Client: A tryptophan sits exposed on a strand of this target, with charged residues on either side, and a binder has to come to terms with it. The target is a thioredoxin domain-containing protein from Pyrodictiaceae, and the starting binder is a 70-residue miniprotein.
Target: MPFKPSTIQEFENMLKKKRVVLALYYREGERHSTYIRELAESLKLNIEPSIPILLVDVSRLEEVRDKYGVTSVPRLQLFLDGNVVWEQLGVLGTISADKEAIRFGIRESLRKQGYTLKDLGIRVYF
Starting binder: KRKVTKIEAAKDSQGALEGRLITEDGIRTTIASSDASDVSALYAIAKQNLDEESAARFLRALREFLEENQ

Consultant: That residue is Trp86 of the target, in the strand running from Val84 to Leu89. The binder lays its own strand, residues 27 to 32, alongside it, while its first helix reaches target Thr71 and Arg75 and its loops reach Arg31 and Glu100. Every structure and every verdict here is computed from a modelled interface, not measured, so whether any design really binds is unknown. Replacements are always in the binder.

Client: The first variant carries Q14N, T30H, S34Q and N49T. Gln14 packs against target Ala97. Thr30 pairs through its backbone with Glu87 and Leu89 and lies on Gln88. Ser34 hydrogen-bonds Arg31 and His32, with a backbone pairing to Val91. Asn49 hydrogen-bonds Thr71, Ser72 and Arg75 and packs on Leu89. What do these replacements do to binding?

Consultant: They are predicted to weaken it greatly, so the starting design remains the running best. His30 keeps the old contacts, but Asn14 hardly meets Ala97, Gln34 trades its bonds to Arg31 and His32 for packing on Gly93, and Thr49 loses Ser72. The thinner polar network may explain the drop, though four changes came together.

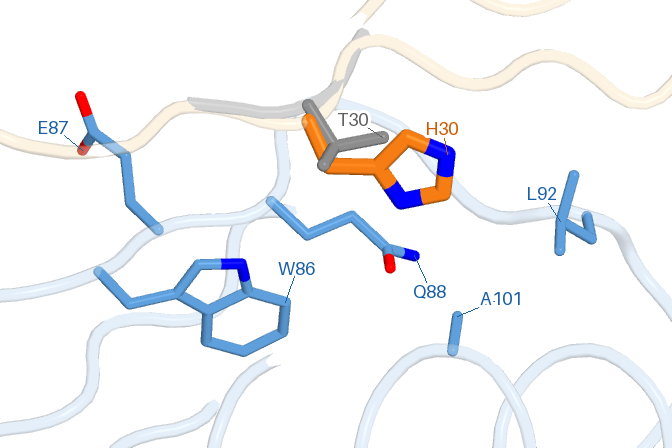
Binder replacement T30H near target Trp86, Glu87, Gln88, Leu92 and Ala101, with the old side chain gray, the new one orange and the target blue. Throughout, dashed lines are the polar contacts of just the one model drawn; a bond that most other predictions lack is treated as absent in the text.

Client: Next, S33Y with N49I, on the starting design. Ser33 only grazes target Val91 and Leu92, and Asn49 has the bonds just described. Positive, negative or null for affinity?

Consultant: Negative, most likely, and strongly so; neither change is kept. The model finds no trustworthy docked arrangement, so no new contacts can be read. Isoleucine's side chain cannot hydrogen-bond, which probably hurts beside Thr71, Ser72 and Arg75, but S33Y may contribute.

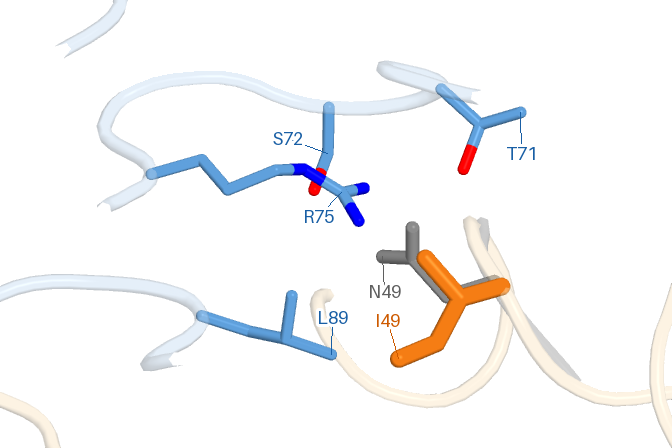
Binder replacement N49I, laid onto the earlier design's pose, near target Thr71, Ser72, Arg75 and Leu89.

Client: Then I27Y, R28F, A32I and S34F. Ile27 packs on target Val84, Trp86 and Glu87. Arg28 pairs by backbone with Glu87 and lies against Lys112, a like charge. Ala32 pairs with Leu89 and touches Leu92. Ser34 has its bonds to Arg31, His32 and Val91. Would this variant be better?

Consultant: Probably not; it looks far worse, and the running best is unchanged. Again the model cannot place the binder reliably. Phenylalanine at 34 cannot replace serine's side-chain hydrogen bonds, a plausible part of the problem, but the four effects cannot be separated.

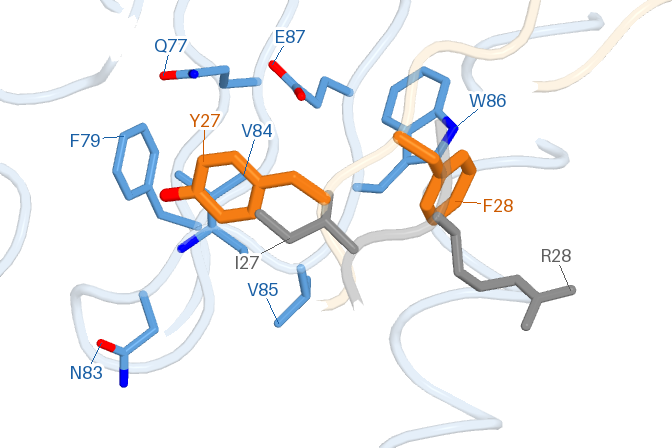
Binder replacements I27Y and R28F, laid onto the earlier design's pose, near target Gln77, Phe79, Asn83, Val84, Val85, Trp86 and Glu87.

Client: Staying on that strand: T29I, T30Y and A32Y. Thr29 packs on target Leu89, Thr30 pairs with Glu87 and Leu89 over Gln88, and Ala32 pairs with Leu89 beside Leu92. Is this a favourable change?

Consultant: No, it is predicted to be strongly unfavourable, and nothing is carried forward. No dependable pose emerges. Tyrosine is far larger than threonine or alanine, so crowding against the target strand is a reasonable suspicion, not a demonstrated cause.

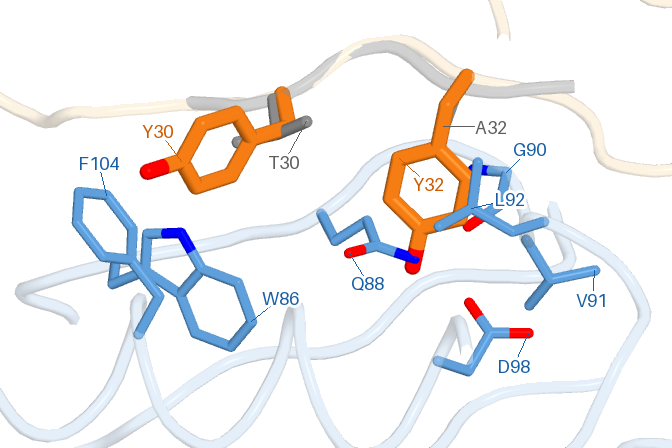
Binder replacements A32Y and T30Y, laid onto the earlier design's pose, near target Trp86, Gln88, Gly90, Val91, Leu92, Asp98 and Phe104.

Client: Now R2Q and I31L. Arg2 forms a salt bridge with target Glu87 while sitting near the like-charged Arg75, and Ile31 packs on Leu89. Is the variant better, worse, or the same as the running best?

Consultant: Much worse, by prediction, so both positions revert. The docked arrangement is not resolved. Glutamine has no charge and cannot keep the salt bridge to Glu87, which is the likelier weakness, since leucine is close to isoleucine in size and polarity.

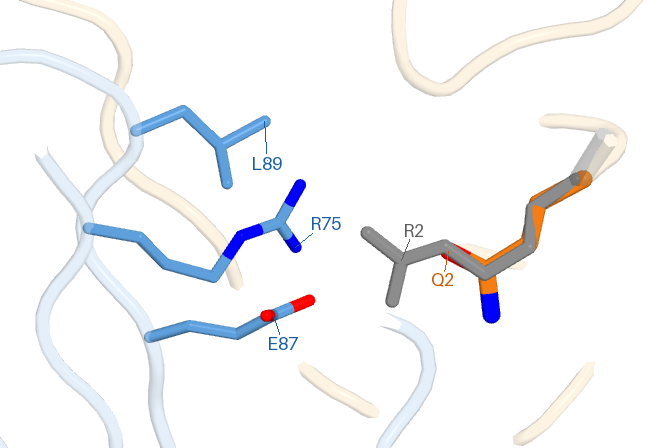
Binder replacement R2Q, laid onto the earlier design's pose, near target Arg75, Glu87 and Leu89.

Client: A16K, I27T, T29L and N49Y come next. Ala16 scarcely meets target Leu92. Ile27 packs on Val84, Trp86 and Glu87, Thr29 on Leu89, and Asn49 bonds Thr71, Ser72 and Arg75. What do they do to binding?

Consultant: They are expected to weaken it severely, and the starting design still leads. The model offers no credible placement. Threonine is smaller and more polar than isoleucine, so I27T may weaken the packing around Trp86, but nothing isolates it from the other three.

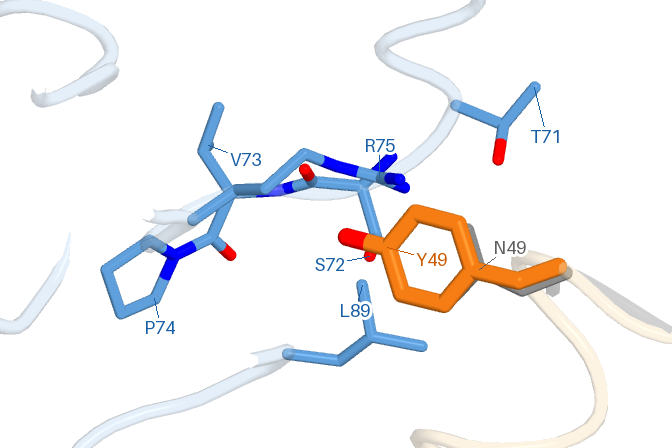
Binder replacement N49Y, laid onto the earlier design's pose, near target Thr71, Ser72, Val73, Pro74, Arg75 and Leu89.

Client: Take I31Y and N49E. Ile31 packs on target Leu89, and Asn49 has its three hydrogen bonds and its own contact with Leu89. How would you rate the pair?

Consultant: Negative, most likely, by a wide margin, so neither is adopted. No reliable interface is predicted. A glutamate facing Arg75 makes sense on charge, so the bulkier tyrosine is the readier suspect, but the pair is not separated here.

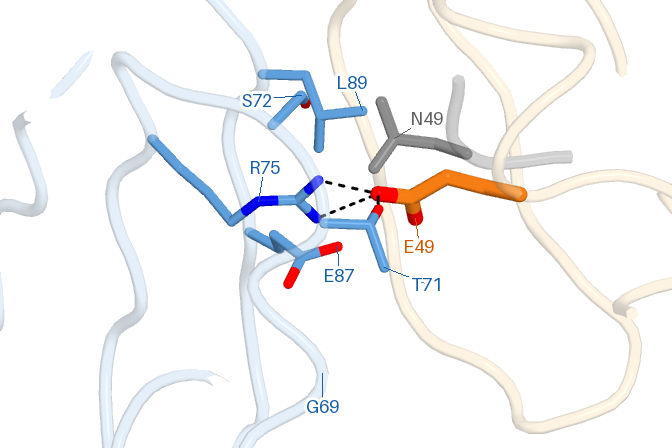
Binder replacement N49E near target Gly69, Thr71, Ser72, Arg75, Glu87 and Leu89.

Client: A16L and T30V, still on the starting design. Ala16 barely reaches target Leu92, and Thr30 pairs by backbone with Glu87 and Leu89 while lying on Gln88. Would they make the binder better?

Consultant: Probably, yes. The variant is predicted to be better and becomes the running best, with Leu16 and Val30 carried forward. Val30 keeps every contact of Thr30, Leu16 has no steady target contact, and Arg28 newly packs on Ser109. Valine is about threonine's size, which fits its being tolerated, but the contacts do not explain the gain.

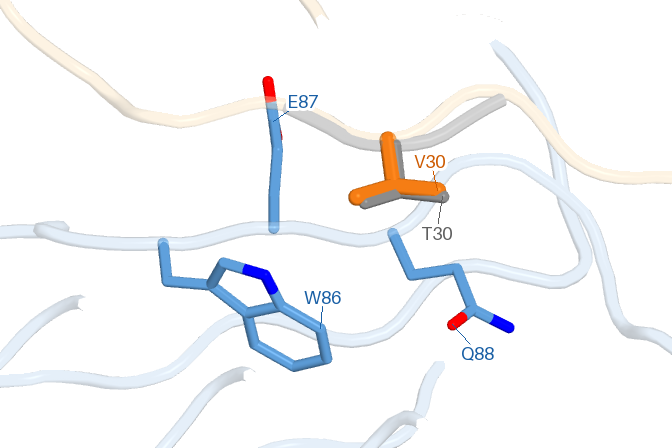
Binder replacement T30V near target Trp86, Glu87 and Gln88.

Client: On that new base, V30L, I31M and S34G. Val30 has the strand pairing and Gln88, Ile31 packs on target Leu89, and Ser34 now bonds Arg31 and pairs with Val91. Is this favourable?

Consultant: No, it is predicted to be strongly unfavourable, and the running best stands. The pose is not dependable. Glycine has no side chain with which to hold Arg31, a likely cost, though the other two replacements may matter as much.

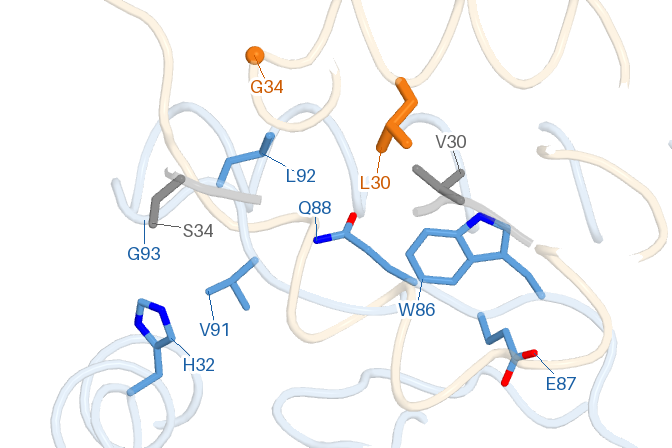
Binder replacements V30L and S34G, laid onto the earlier design's pose, near target His32, Trp86, Glu87, Gln88, Val91, Leu92 and Gly93.

Client: R28E, T29V, S34G and S54T. Arg28 pairs with target Val85 and Glu87 and packs on Ser109 and the like-charged Lys112. Thr29 hydrogen-bonds Glu87 and packs on it and Leu89. Ser34 bonds Arg31 and pairs with Val91. Ser54 has no steady contact. Better, worse or the same?

Consultant: Worse, according to the model, though not drastically, and none is kept. Glu28 keeps its backbone pairing but packs on Trp86 instead of Ser109 and Lys112. Val29 keeps only its packing, Gly34 only its backbone pairing, and Thr54 touches nothing steadily. Elsewhere, Ile27 leaves Glu87 and Gln48 loses a backbone bond to Thr71. The lost side-chain hydrogen bonds at 29 and 34 probably contribute.

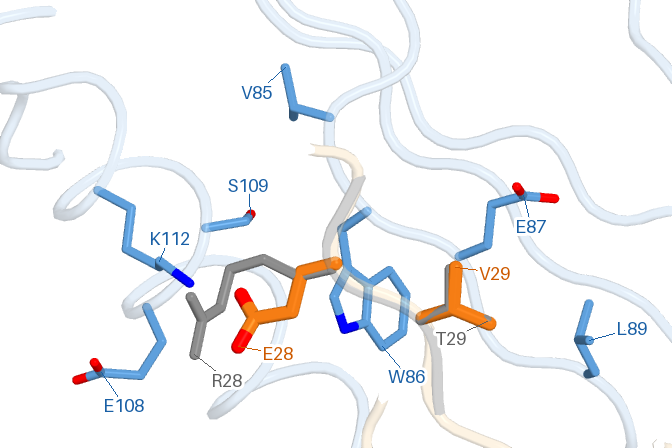
Binder replacements R28E and T29V near target Val85, Trp86, Glu87, Leu89, Glu108, Ser109 and Lys112.

Client: D12V, S13N and I31F. Asp12 just grazes target Leu92, Ser13 hydrogen-bonds Glu100, and Ile31 packs on Leu89. What happens to binding?

Consultant: It is predicted to weaken greatly, leaving the running best as it was. There is no pose worth reading. Asparagine is polar like serine, so lost polarity at 13 is not an obvious answer, and the contacts do not say which replacement does the damage.

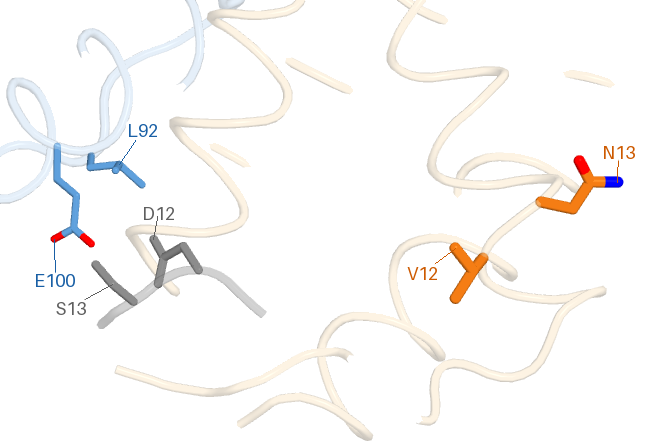
Binder replacements S13N and D12V, laid onto the earlier design's pose, near target Leu92 and Glu100.

Client: Q14K, T29V and S33R. Gln14 packs on target Ala97, Thr29 bonds Glu87 and packs on Leu89, and Ser33 lightly touches Val91. Positive, negative or null?

Consultant: Negative, most likely, and by a large amount; all three are dropped. The model does not settle on an interface. Valine cannot supply threonine's side-chain hydrogen bond to Glu87, a possible factor, but the two added positive charges are not ruled out.

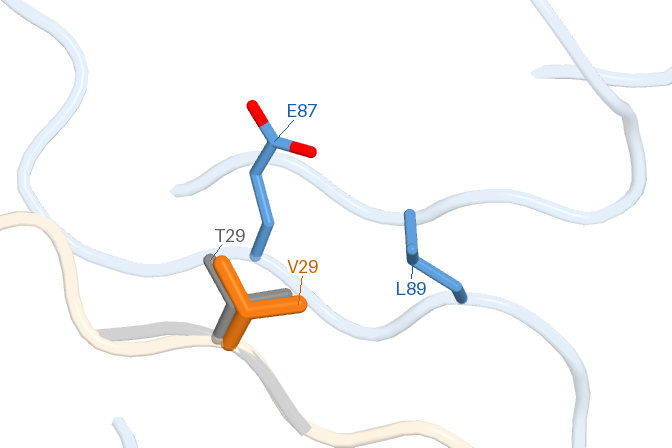
Binder replacement T29V near target Glu87 and Leu89.

Client: Just two now: Q14E and V30T, the second restoring the original threonine. Gln14 packs on target Ala97, and Val30 pairs with Glu87 and Leu89 over Gln88. Would this be better?

Consultant: Probably not; it looks far worse, and Gln14 and Val30 stay. Yet Glu14 gains hydrogen bonds to Thr94 and Ser96 and still packs on Ala97, Thr30 adds one to Trp86, and Leu16 meets Leu92. Against that, Ile27 and Thr29 lose contacts with Glu87, and Gln48 loses its bond to Thr71. These changes do not account for so large a fall.

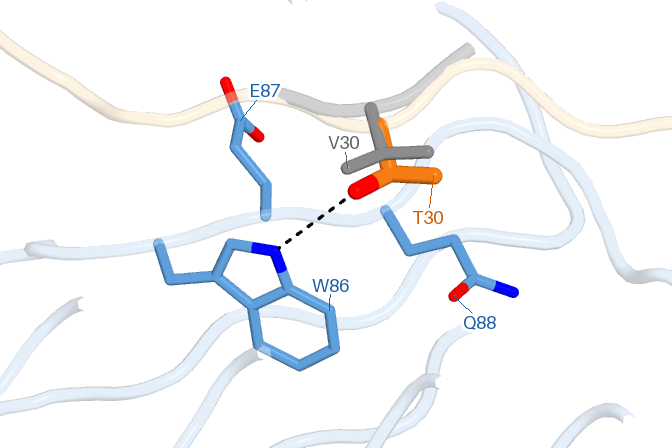
Binder replacement V30T near target Trp86, Glu87 and Gln88.

Client: D12G, R28F and N49H. Asp12 grazes target Leu92, Arg28 pairs with Val85 and Glu87 and packs on Ser109 and Lys112, and Asn49 bonds Thr71, Ser72 and Arg75. Is this favourable?

Consultant: No, it is predicted to be strongly unfavourable, with nothing carried over. No trustworthy arrangement appears. Phenylalanine at 28 would place a large nonpolar side chain near charged Lys112, which may suit it poorly, but the contacts cannot single it out.

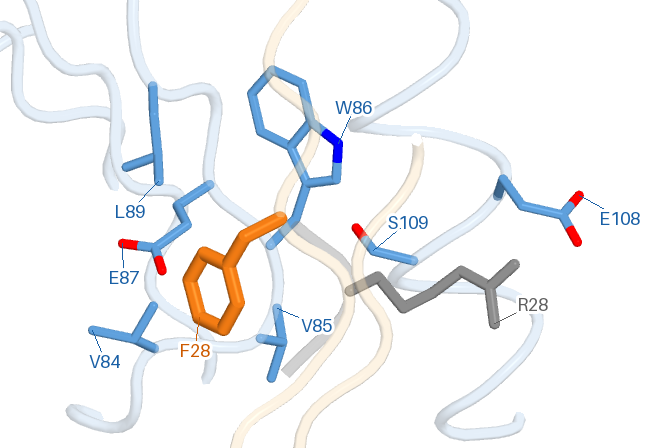
Binder replacement R28F, laid onto the earlier design's pose, near target Val84, Val85, Trp86, Glu87, Leu89, Glu108 and Ser109.

Client: Q14E and V30T return, joined by D12N and N49E. The old contacts are as before: Asp12 barely on target Leu92, Gln14 on Ala97, Val30 along the strand, Asn49 on Thr71, Ser72, Arg75 and Leu89. Better, worse or the same?

Consultant: Better, by prediction, and all four enter the running best. Glu49 forms a salt bridge with Arg75 and keeps Thr71 and Leu89. Asn12 packs on Glu100, Thr30 bonds Trp86, and Glu14 bonds Ser96 but sits near the like charge of Glu100. Ser13, Leu16 and Arg20 gain contacts with Glu100, Leu92 and Phe104, while Ile27 and Thr29 lose some with Glu87. Since Q14E and V30T did badly without them, D12N and N49E together seem to make the difference, and Glu49's opposite charge to Arg75 is a likely reason.

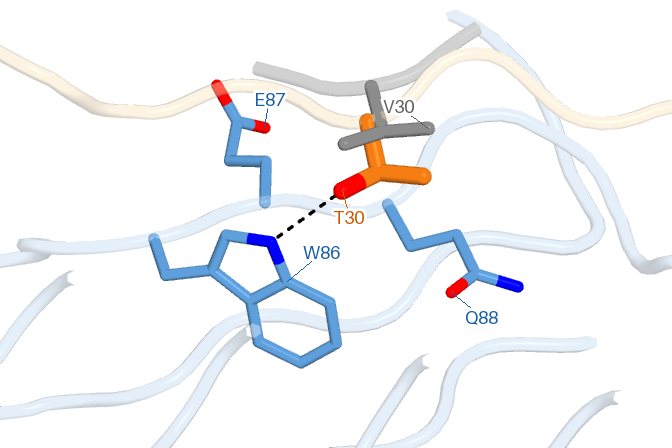
Binder replacement V30T near target Trp86, Glu87 and Gln88.

Client: From there, R28E, T29L, A36S and E49N. Arg28 pairs with target Val85 and Glu87 and packs on Glu108, Ser109 and Lys112. Thr29 packs on Leu89, Ala36 touches nothing steadily, and Glu49 has its salt bridge to Arg75. What do they do?

Consultant: Nothing notable; binding is predicted to hold steady, and the running best is kept as it was. Glu28 gains a salt bridge to Lys112 but lies near like-charged Glu108. Asn49 swaps its salt bridge for a hydrogen bond to Arg75, Leu29 packs on Glu87 as well as Leu89, and Ser36 only brushes Leu92. Charge gained at one position and given up at another may roughly cancel.

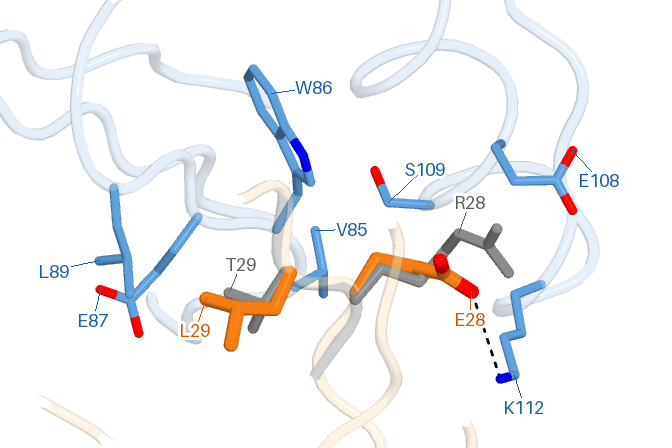
Binder replacements R28E and T29L near target Val85, Trp86, Glu87, Leu89, Glu108, Ser109 and Lys112.

Client: L16I, T30N, A32F and S33V. Leu16 packs on target Leu92, Thr30 bonds Trp86 and packs on it and Gln88, Ala32 pairs with Leu89 and packs on Val91 and Leu92, and Ser33 barely meets those last two. How do you rate it?

Consultant: Negative, most likely, and heavily so; none is kept. Ile16 still packs on Leu92, but Asn30 keeps only its backbone pairing. Phe32 reaches Gln88, Leu92 and Ala101, and Val33 hardly touches Val91. Ile27 and Ile31 gain some packing, while Asn12 and Ser13 lose contacts with Glu100 and Ile22 leaves Lys112. Phenylalanine is much larger than alanine and may disturb the fit, though it is one of four changes.

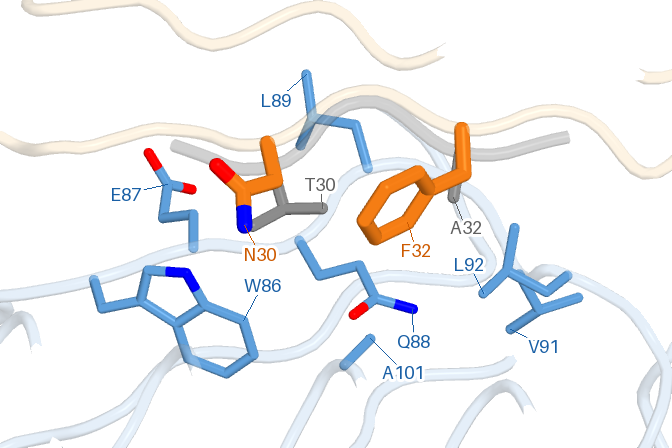
Binder replacements A32F and T30N near target Trp86, Glu87, Gln88, Leu89, Val91, Leu92 and Ala101.

Client: E18L, T29L and D35E. Glu18 barely touches target Leu92 and Ala101, Thr29 packs on Leu89, and Asp35 has no steady contact in the running best. Would these make it better?

Consultant: Probably, yes; the variant is predicted to be better, and all three are carried forward. Glu35 forms a salt bridge with Arg31, Leu29 packs on Glu87 instead of Leu89, and Leu18 only skims Leu92. Asn12 and Glu14 lose some packing, but Glu14 is no longer crowded by Glu100's like charge. Glutamate is longer than aspartate with the same charge, which may let it reach Arg31, though the gain belongs to the trio.

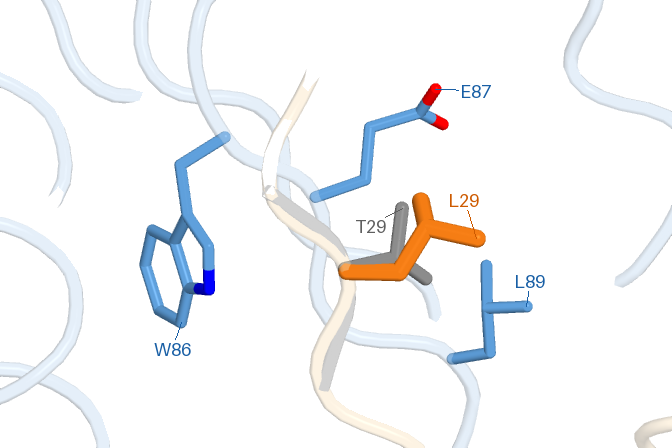
Binder replacement T29L near target Trp86, Glu87 and Leu89.

Client: N12R and S34V, on that design. Asn12 hydrogen-bonds target Glu100, and Ser34 bonds His32 and pairs with Val91. Is this a favourable change?

Consultant: No, it is predicted to be unfavourable, and both are rejected. Arg12 does gain a salt bridge with Glu100, a hydrogen bond to the backbone of Ala97 and packing on Leu92. Val34 packs on His32, Val91 and Leu92 but cannot keep the side-chain bond to His32, and Ser13 loses its backbone bond to Glu100. Those polar losses may outweigh the new charge pair.

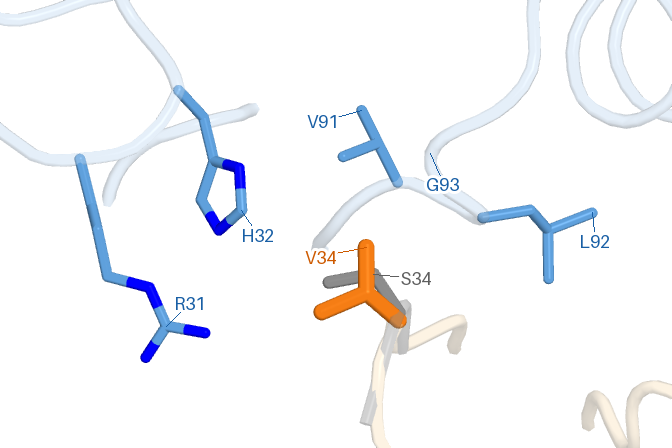
Binder replacement S34V near target Arg31, His32, Val91, Leu92 and Gly93.

Client: Which design stands as the overall best?

Consultant: The one that took in E18L, T29L and D35E. Against the start it carries D12N, Q14E, A16L, E18L, T29L, D35E and N49E, with the original Thr30 back in place. It is predicted to be far better than the start, with a confidently modelled interface.
Overall best binder: KRKVTKIEAAKNSEGLLLGRLITEDGIRLTIASSEASDVSALYAIAKQELDEESAARFLRALREFLEENQ

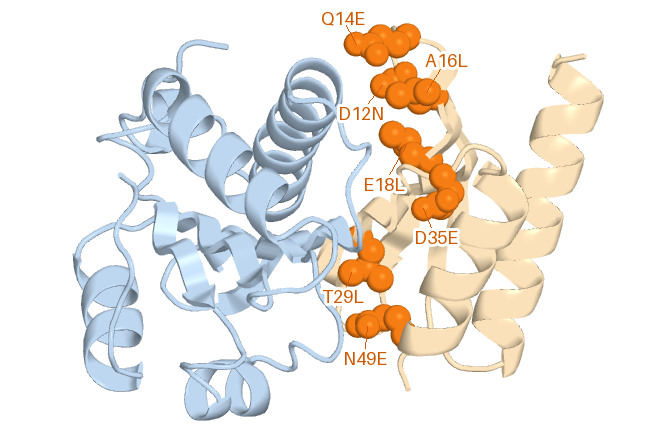
The whole final complex, with the target pale blue, the binder pale orange and the side chains that differ from the start shown as orange spheres.

Client: What does this target want from a binder?

Consultant: The predictions favor a strand that pairs with target Val85, Glu87 and Leu89 through binder positions 28, 30 and 32. Keep 32 small, as alanine: isoleucine, tyrosine and phenylalanine all appear in much weaker variants. At 30, threonine or valine serves; larger side chains and asparagine fare badly. Isoleucine is the safe choice at 27 and 31. Position 28 tolerates arginine and perhaps glutamate, but phenylalanine fails twice in company.

Around the strand, the predictions favor matched charge and polarity: Arg2 for Glu87, Glu35 for Arg31, and glutamate or asparagine at 49 for Thr71 and Arg75. Glu49 does fail once, beside I31Y. Serine at 34 suits Arg31, His32 and Val91, and every replacement tried there sits in a losing variant. Asn12 and Ser13 suit Glu100.

Avoid bulk on the pairing strand, nonpolar side chains at 34 and 49, and loss of charge at 2. Most replacements were tried in groups, so these are leanings, not proofs. The leucines at 16, 18 and 29 and the glutamate at 14 belong to the best design, but their separate worth is unresolved.